Interviewer: How can one small protein cover a site that combines an exposed strand edge, a nonpolar patch and several arginines? That is the problem this Lsr2 family protein poses for a 71-residue minibinder.

The target sequence is: MATRTTAVLVDDLDGSTDDVGTYQFAFNGVTYEIDLSAGNFDRMAAAFGPFITAGRRLPKQPKTARRRQSGSAAGRTHTQEIRTWWWTTNWQERNLPQPRTGGIIPAAVRDAYHAAH

The starting binder is: SFLIARRLKNGKDWLPLPLFQIYDSAEEVERMQRLLRKNYSQIETKHDKRMVREMLEDLEEIRRELEAAEQ

Modelled complex:
Amino acid sequence: MATRTTAVLVDDLDGSTDDVGTYQFAFNGVTYEIDLSAGNFDRMAAAFGPFITAGRRLPKQPKTARRRQSGSAAGRTHTQEIRTWWWTTNWQERNLPQPRTGGIIPAAVRDAYHAAH
Amino acid sequence: SFLIARRLKNGKDWLPLPLFQIYDSAEEVERMQRLLRKNYSQIETKHDKRMVREMLEDLEEIRRELEAAEQ
């Protein structure tokens, strides 16, 4: 009799095995490792997205002695402005697609952005 | 600069995922594109392969906007 054992990654939140990857994230100076299915990875990104995109990014260790004013607010492109709005707007009430972290911004989102701006 | 990194198929290395990243220059974007492309073959899940392809498309659009603004 032959027995085969296959190690399968299991989602740490709910035990599912669909498209499970292993990820690291850091929060408040502590690094965590977690196994997440595709669905739970997307949930984690969606939980962070509105706050990260709306927040004011602080420089890590800027040198200010040069007093050059380059690249501050200009670090955000038009595409990034639309994606930030997409994450922070009430997309469900607007009947927009769920926000994504990458990829081409859907036409419906771009159209809604322009109508509001 | 990284919220999340993904373990690669070899079990030893990690790929930073540029979720919600803001870039200051086209060169910075190009470095991230090269890193993602370099490690793409070591991503084994269908979801993450698609995610990285989508990130690369998004980064190319951002790169072009930054390059134009730098002219």

Designer: The binder pairs its first strand with target T22 and Q24, rests a loop against I52 and W87, and runs its second helix from target D19 across to T77. All structures and outcomes here come from computed predictions, not measurements.

Interviewer: Is A5P together with R7K favourable for binding?

Designer: Yes, the pair is predicted to be favourable and becomes the current lead. Both lie in the binder's first strand. P5 keeps the backbone hydrogen bond to target Q24 and adds packing against it. K7 preserves arginine's contacts with target T22 and its salt bridge to E33. The extra packing may help, but neither substitution can take the credit alone.

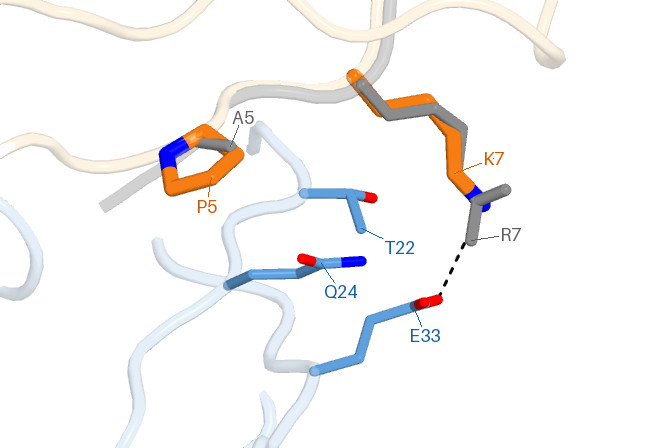
A5P and R7K beside target T22, Q24 and E33, with old side chains gray, new ones orange and target residues blue. Throughout, dashed lines are the polar contacts of just the one model drawn; only those that persist from model to model count as bonds in the text.

Interviewer: How would M55A change the interaction?

Designer: It would greatly weaken it, by prediction. M55, in the binder's second helix, only grazes target T101, G102 and G103, and alanine makes no lasting contact. Binder I22 and D58 also lose packing. Such light contacts hardly explain the loss, so methionine may support the binder's own shape.

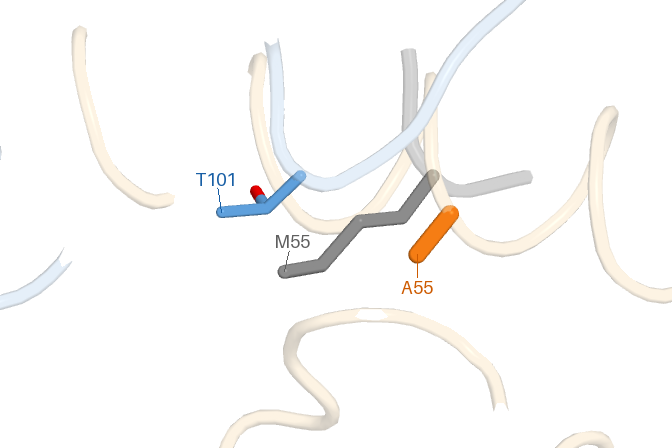
M55A beside target T101.

Interviewer: How would binding shift with E54R?

Designer: It is expected to weaken sharply. From the same helix, E54 forms a salt bridge with target R100 and lies against G102 and G103. The variant cannot be placed reliably, plausibly because one positive charge now faces another.

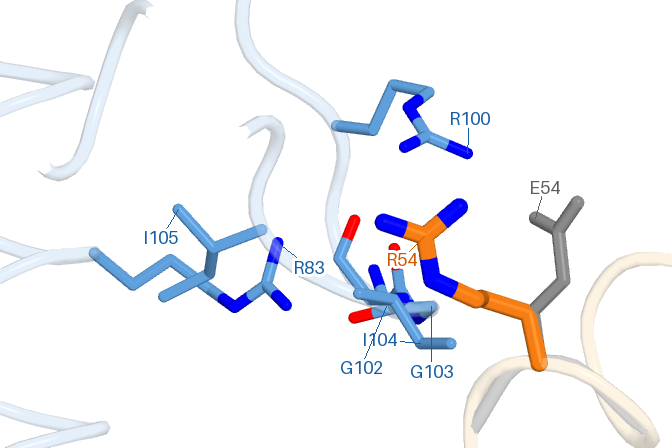
E54R overlaid on the earlier pose, near target R83, R100, G102 and G103.

Interviewer: Does the variant with R6I and K7R lose or gain affinity?

Designer: It loses a great deal of predicted affinity. In the current lead, R6 rests on target Y23 while K7 engages T22 and E33. The variant has no dependable bound arrangement. Since the starting binder accommodates R7, I suspect R6I, though this pair does not isolate it.

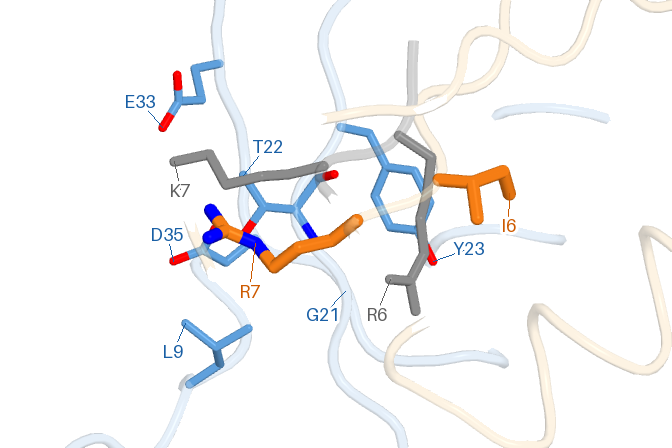
R6I and K7R overlaid on the earlier pose, near target T22, Y23 and E33.

Interviewer: Is F20K a favourable substitution?

Designer: No, it is modelled as highly unfavourable. The binder's loop residue F20 nestles among target G49, I52, T53, W87 and T101. Lysine yields no convincing complex, probably because it puts a charge where a nonpolar ring was sheltered from water.

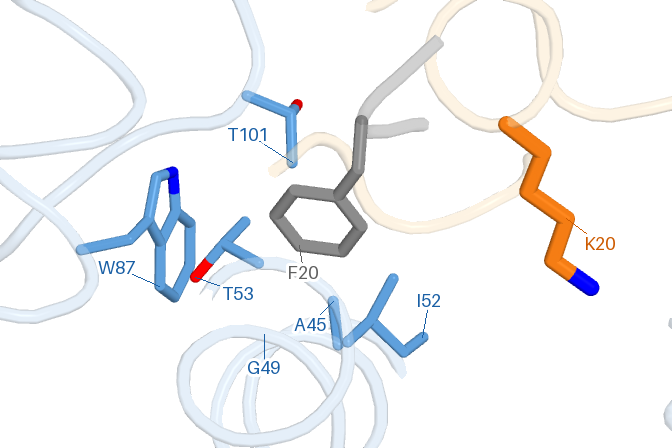
F20K overlaid on the earlier pose, near target G49, I52, T53 and W87.

Interviewer: What would D58Y do to the interaction?

Designer: It would strengthen it in the prediction, and it joins the current lead. In the second helix, D58 has a salt bridge to target R83 and touches G102. Tyrosine gives up the charge pair but lies against T79, R83, G102 and G103, and the backbone of binder Y23 gains a hydrogen bond to target Q80. Broad packing seems worth more here than the salt bridge.

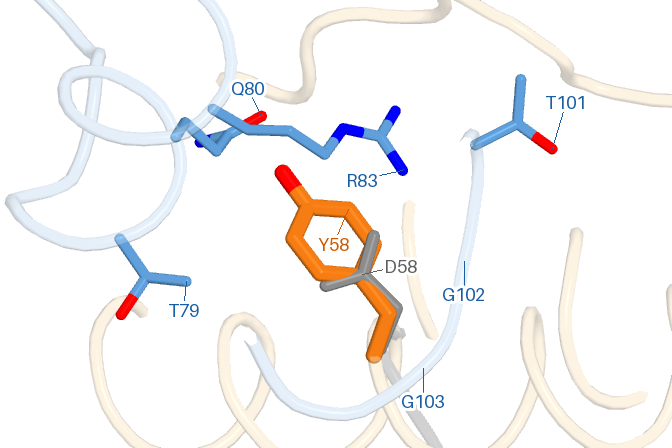
D58Y beside target T79, R83, G102 and G103.

Interviewer: How would binding shift if the binder took on S1D and I62Y?

Designer: Computed binding weakens greatly. The terminal S1 hydrogen-bonds to target R57, and the helical I62 sits against T79 and Q80. Neither replacement holds a steady contact, even though aspartate could in principle pair with arginine. Tyrosine may be too bulky, but the two effects cannot be separated.

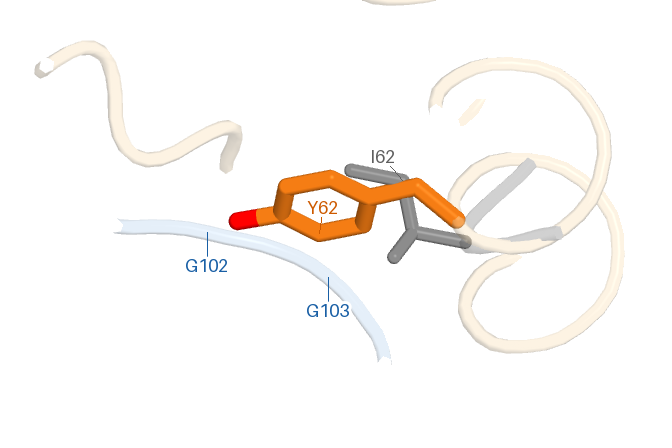
I62Y near target G102 and G103, with the old binder overlaid on the new pose.

Interviewer: Does H47N gain or lose affinity against the current lead?

Designer: It loses heavily in predicted affinity. Early in the second helix, H47 touches target A38 and D42 and hydrogen-bonds to D42. Asparagine retains the A38 contact and a backbone bond to D19, but loses D42. The smaller amide presumably cannot match the ring's reach.

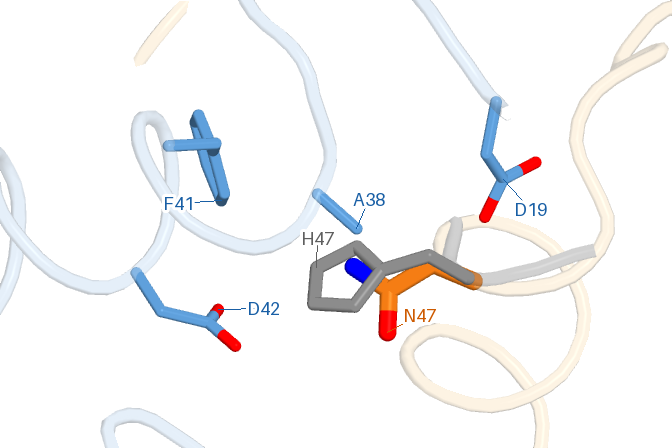
H47N beside target D19, A38, F41 and D42.

Interviewer: Would E54Y be favourable?

Designer: No, it is predicted to be strongly unfavourable. It removes the salt bridge to target R100, and no trustworthy placement emerges. With both arginine and neutral tyrosine faring badly, losing the acid looks a better explanation than repulsion alone.

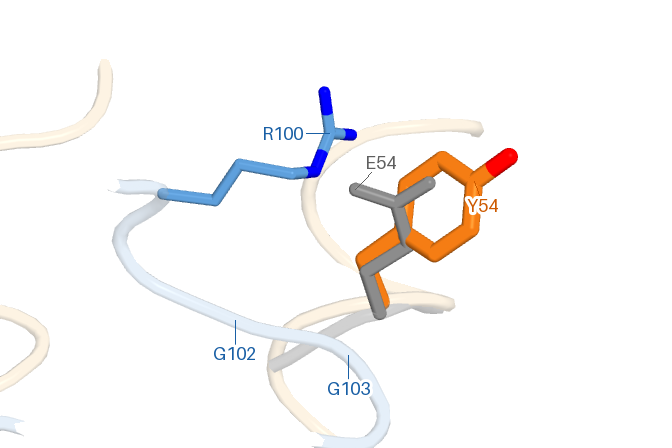
E54Y overlaid on the earlier pose, near target R100, G102 and G103.

Interviewer: How would P5A with L19R change the interaction?

Designer: They would weaken the modelled interaction. A5 keeps the backbone bond to target Q24 but loses proline's packing. In the binder's loop, L19 touches target F41 and T101, whereas arginine reaches Q98 and the backbone of P99. The binder also shifts position. Lost packing at either site could be responsible.

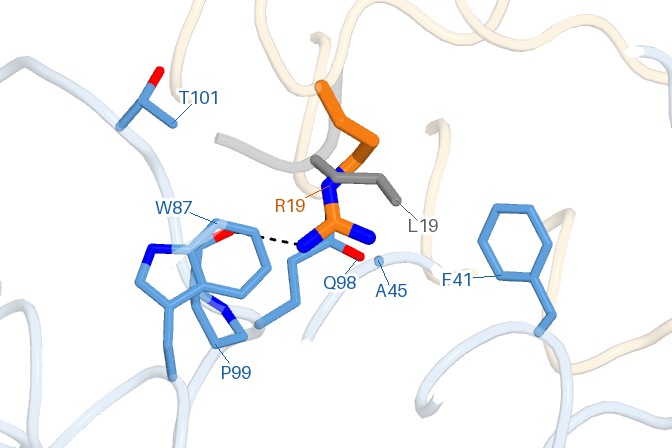
L19R near target F41, Q98, P99 and T101.

Interviewer: How would binding respond to R6I alone?

Designer: It is expected to weaken severely. R6 lies against target Y23, and with isoleucine the binder's position is uncertain, so this substitution is harmful without K7R. A long, flexible, positive side chain may suit that aromatic ring better than a short, branched one.

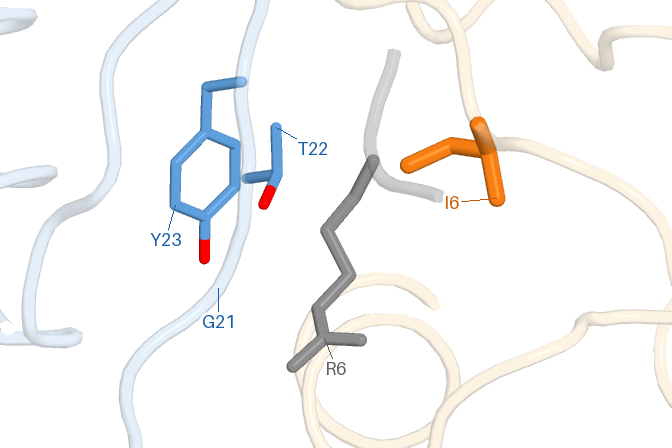
R6I beside target G21, T22 and Y23.

Interviewer: Does the K7D variant lose or gain affinity?

Designer: It loses much of its computed affinity. K7 pairs with the backbone of target T22 and forms a salt bridge with E33, while aspartate keeps no stable contact. The binder moves, and its P5 loses the backbone bond to target Q24. Repulsion from E33 may be disrupting the strand pairing.

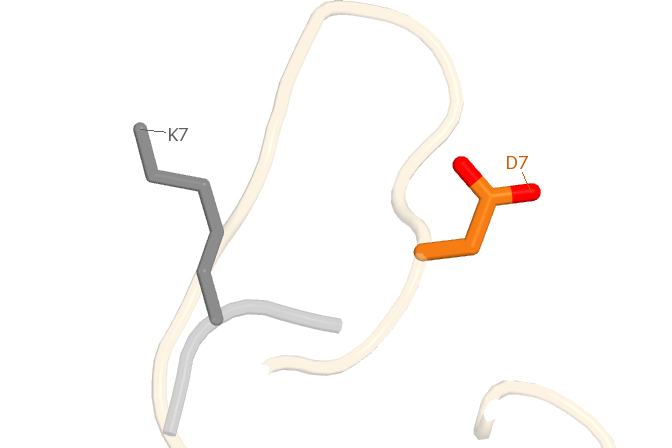
K7D with the old binder overlaid on the new pose and no target residue near enough to draw.

Interviewer: Are M51R and E57L favourable together?

Designer: No, the prediction is very unfavourable. Both are in the second helix, where M51 rests on target F41 and E57 just brushes G103 and I104. The variant has no reliable placement. A charge beside F41 could be costly, but E57L may contribute too.

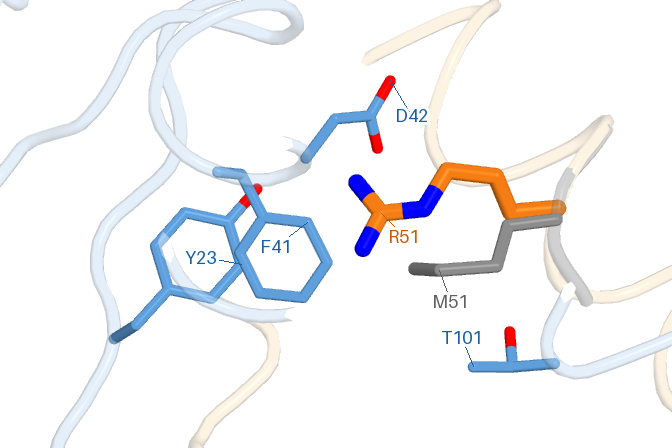
M51R overlaid on the earlier pose, near target Y23, F41, D42 and T101.

Interviewer: How would E65W alter the interaction?

Designer: It would greatly weaken it in the model. Near the end of the second helix, E65 hydrogen-bonds to target T77 and T79, including the T79 backbone. Tryptophan merely leans on T77, and several contacts elsewhere disappear. This spot appears to need hydrogen-bond acceptors, which the indole ring does not supply.

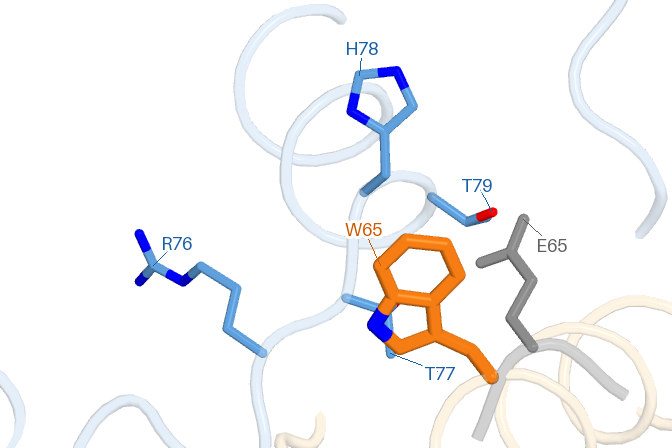
E65W beside target R76, T77, H78 and T79.

Interviewer: How would binding shift with F2Y?

Designer: It is predicted to strengthen, and this variant becomes the current lead. In the binder's opening loop, F2 touches target F48 and I52, while tyrosine touches I52 and R57. Its polar tip may suit that border between nonpolar and charged surface. Other contacts rearrange too: binder M55 gains a backbone bond to target G102 as binder E54 loses one to G103. The benefit may therefore not be purely local.

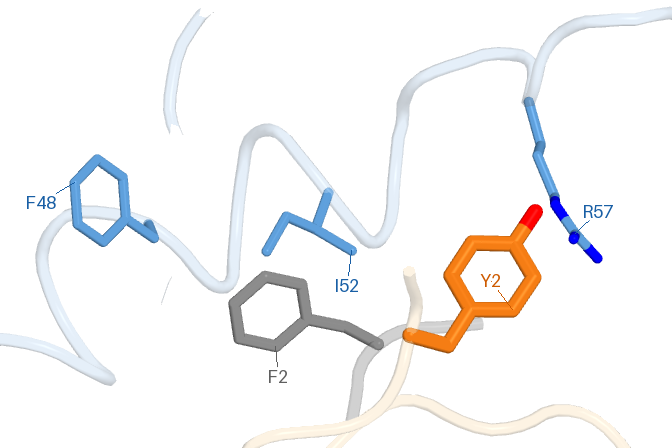
F2Y beside target F48, I52 and R57.

Interviewer: Does Y23F in the binder gain or lose affinity?

Designer: Neither, as predicted affinity is about the same, so the current lead keeps tyrosine. Either residue at this loop position bonds to target Q80 through its backbone, which suggests the hydroxyl matters little.

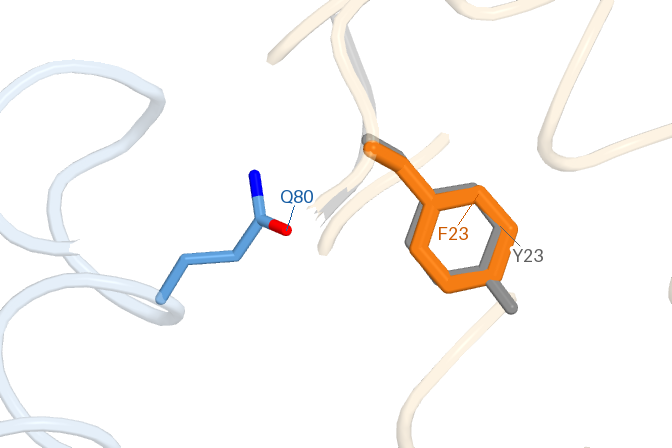
Binder Y23F beside target Q80.

Interviewer: With Y2 in place, is R6I favourable?

Designer: No, it is again computed to be highly unfavourable. R6 still rests on target Y23 in the current lead, and isoleucine again leaves no credible complex. The gain at position 2 does not compensate.

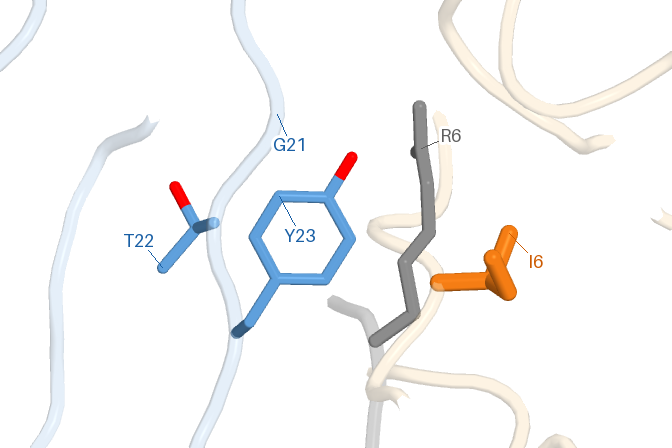
R6I overlaid on the earlier pose, near target G21, T22 and Y23.

Interviewer: Which design comes out best overall?

Designer: The one carrying F2Y, A5P, R7K and D58Y. It is predicted to bind far better than the start, with a confidently modelled interface.

Its sequence is: SYLIPRKLKNGKDWLPLPLFQIYDSAEEVERMQRLLRKNYSQIETKHDKRMVREMLEYLEEIRRELEAAEQ

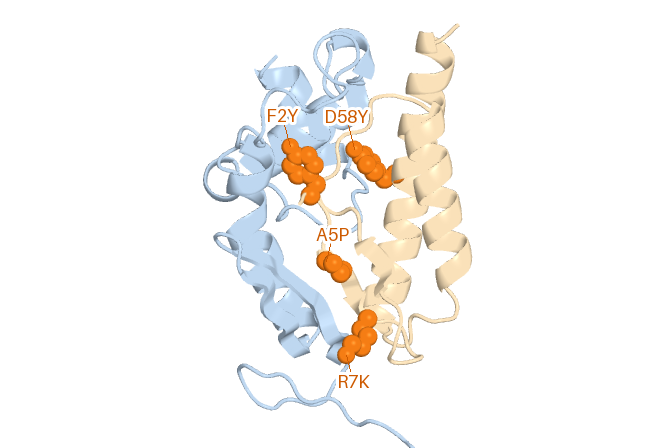
The whole final complex, with the target pale blue, the binder pale orange and the side chains from F2Y, A5P, R7K and D58Y as orange spheres.

Interviewer: What does this target want from a binder?

Designer: The predictions favour a strand paired with target T22 and Q24, with arginine at binder position 6 against target Y23 and a positive residue at 7 facing E33. Proline fits at 5, though its own contribution is unresolved.

They also favour aromatic rings at three binder positions: phenylalanine at 20 against target I52 and W87, tyrosine at 2 beside I52 and R57, and tyrosine at 58 across T79 and R83. The helix needs specific polar partners as well, with binder H47 meeting target D42, E54 meeting R100, and E65 meeting T77 and T79. Binder M55 is worth keeping, as are the nonpolar L19, M51 and I62, although the evidence for those three comes from paired substitutions.

The predictions argue against putting charge into the nonpolar patch, facing target E33 or R100 with a like charge, shortening binder R6 or M55, and trading E54 or E65 for a ring.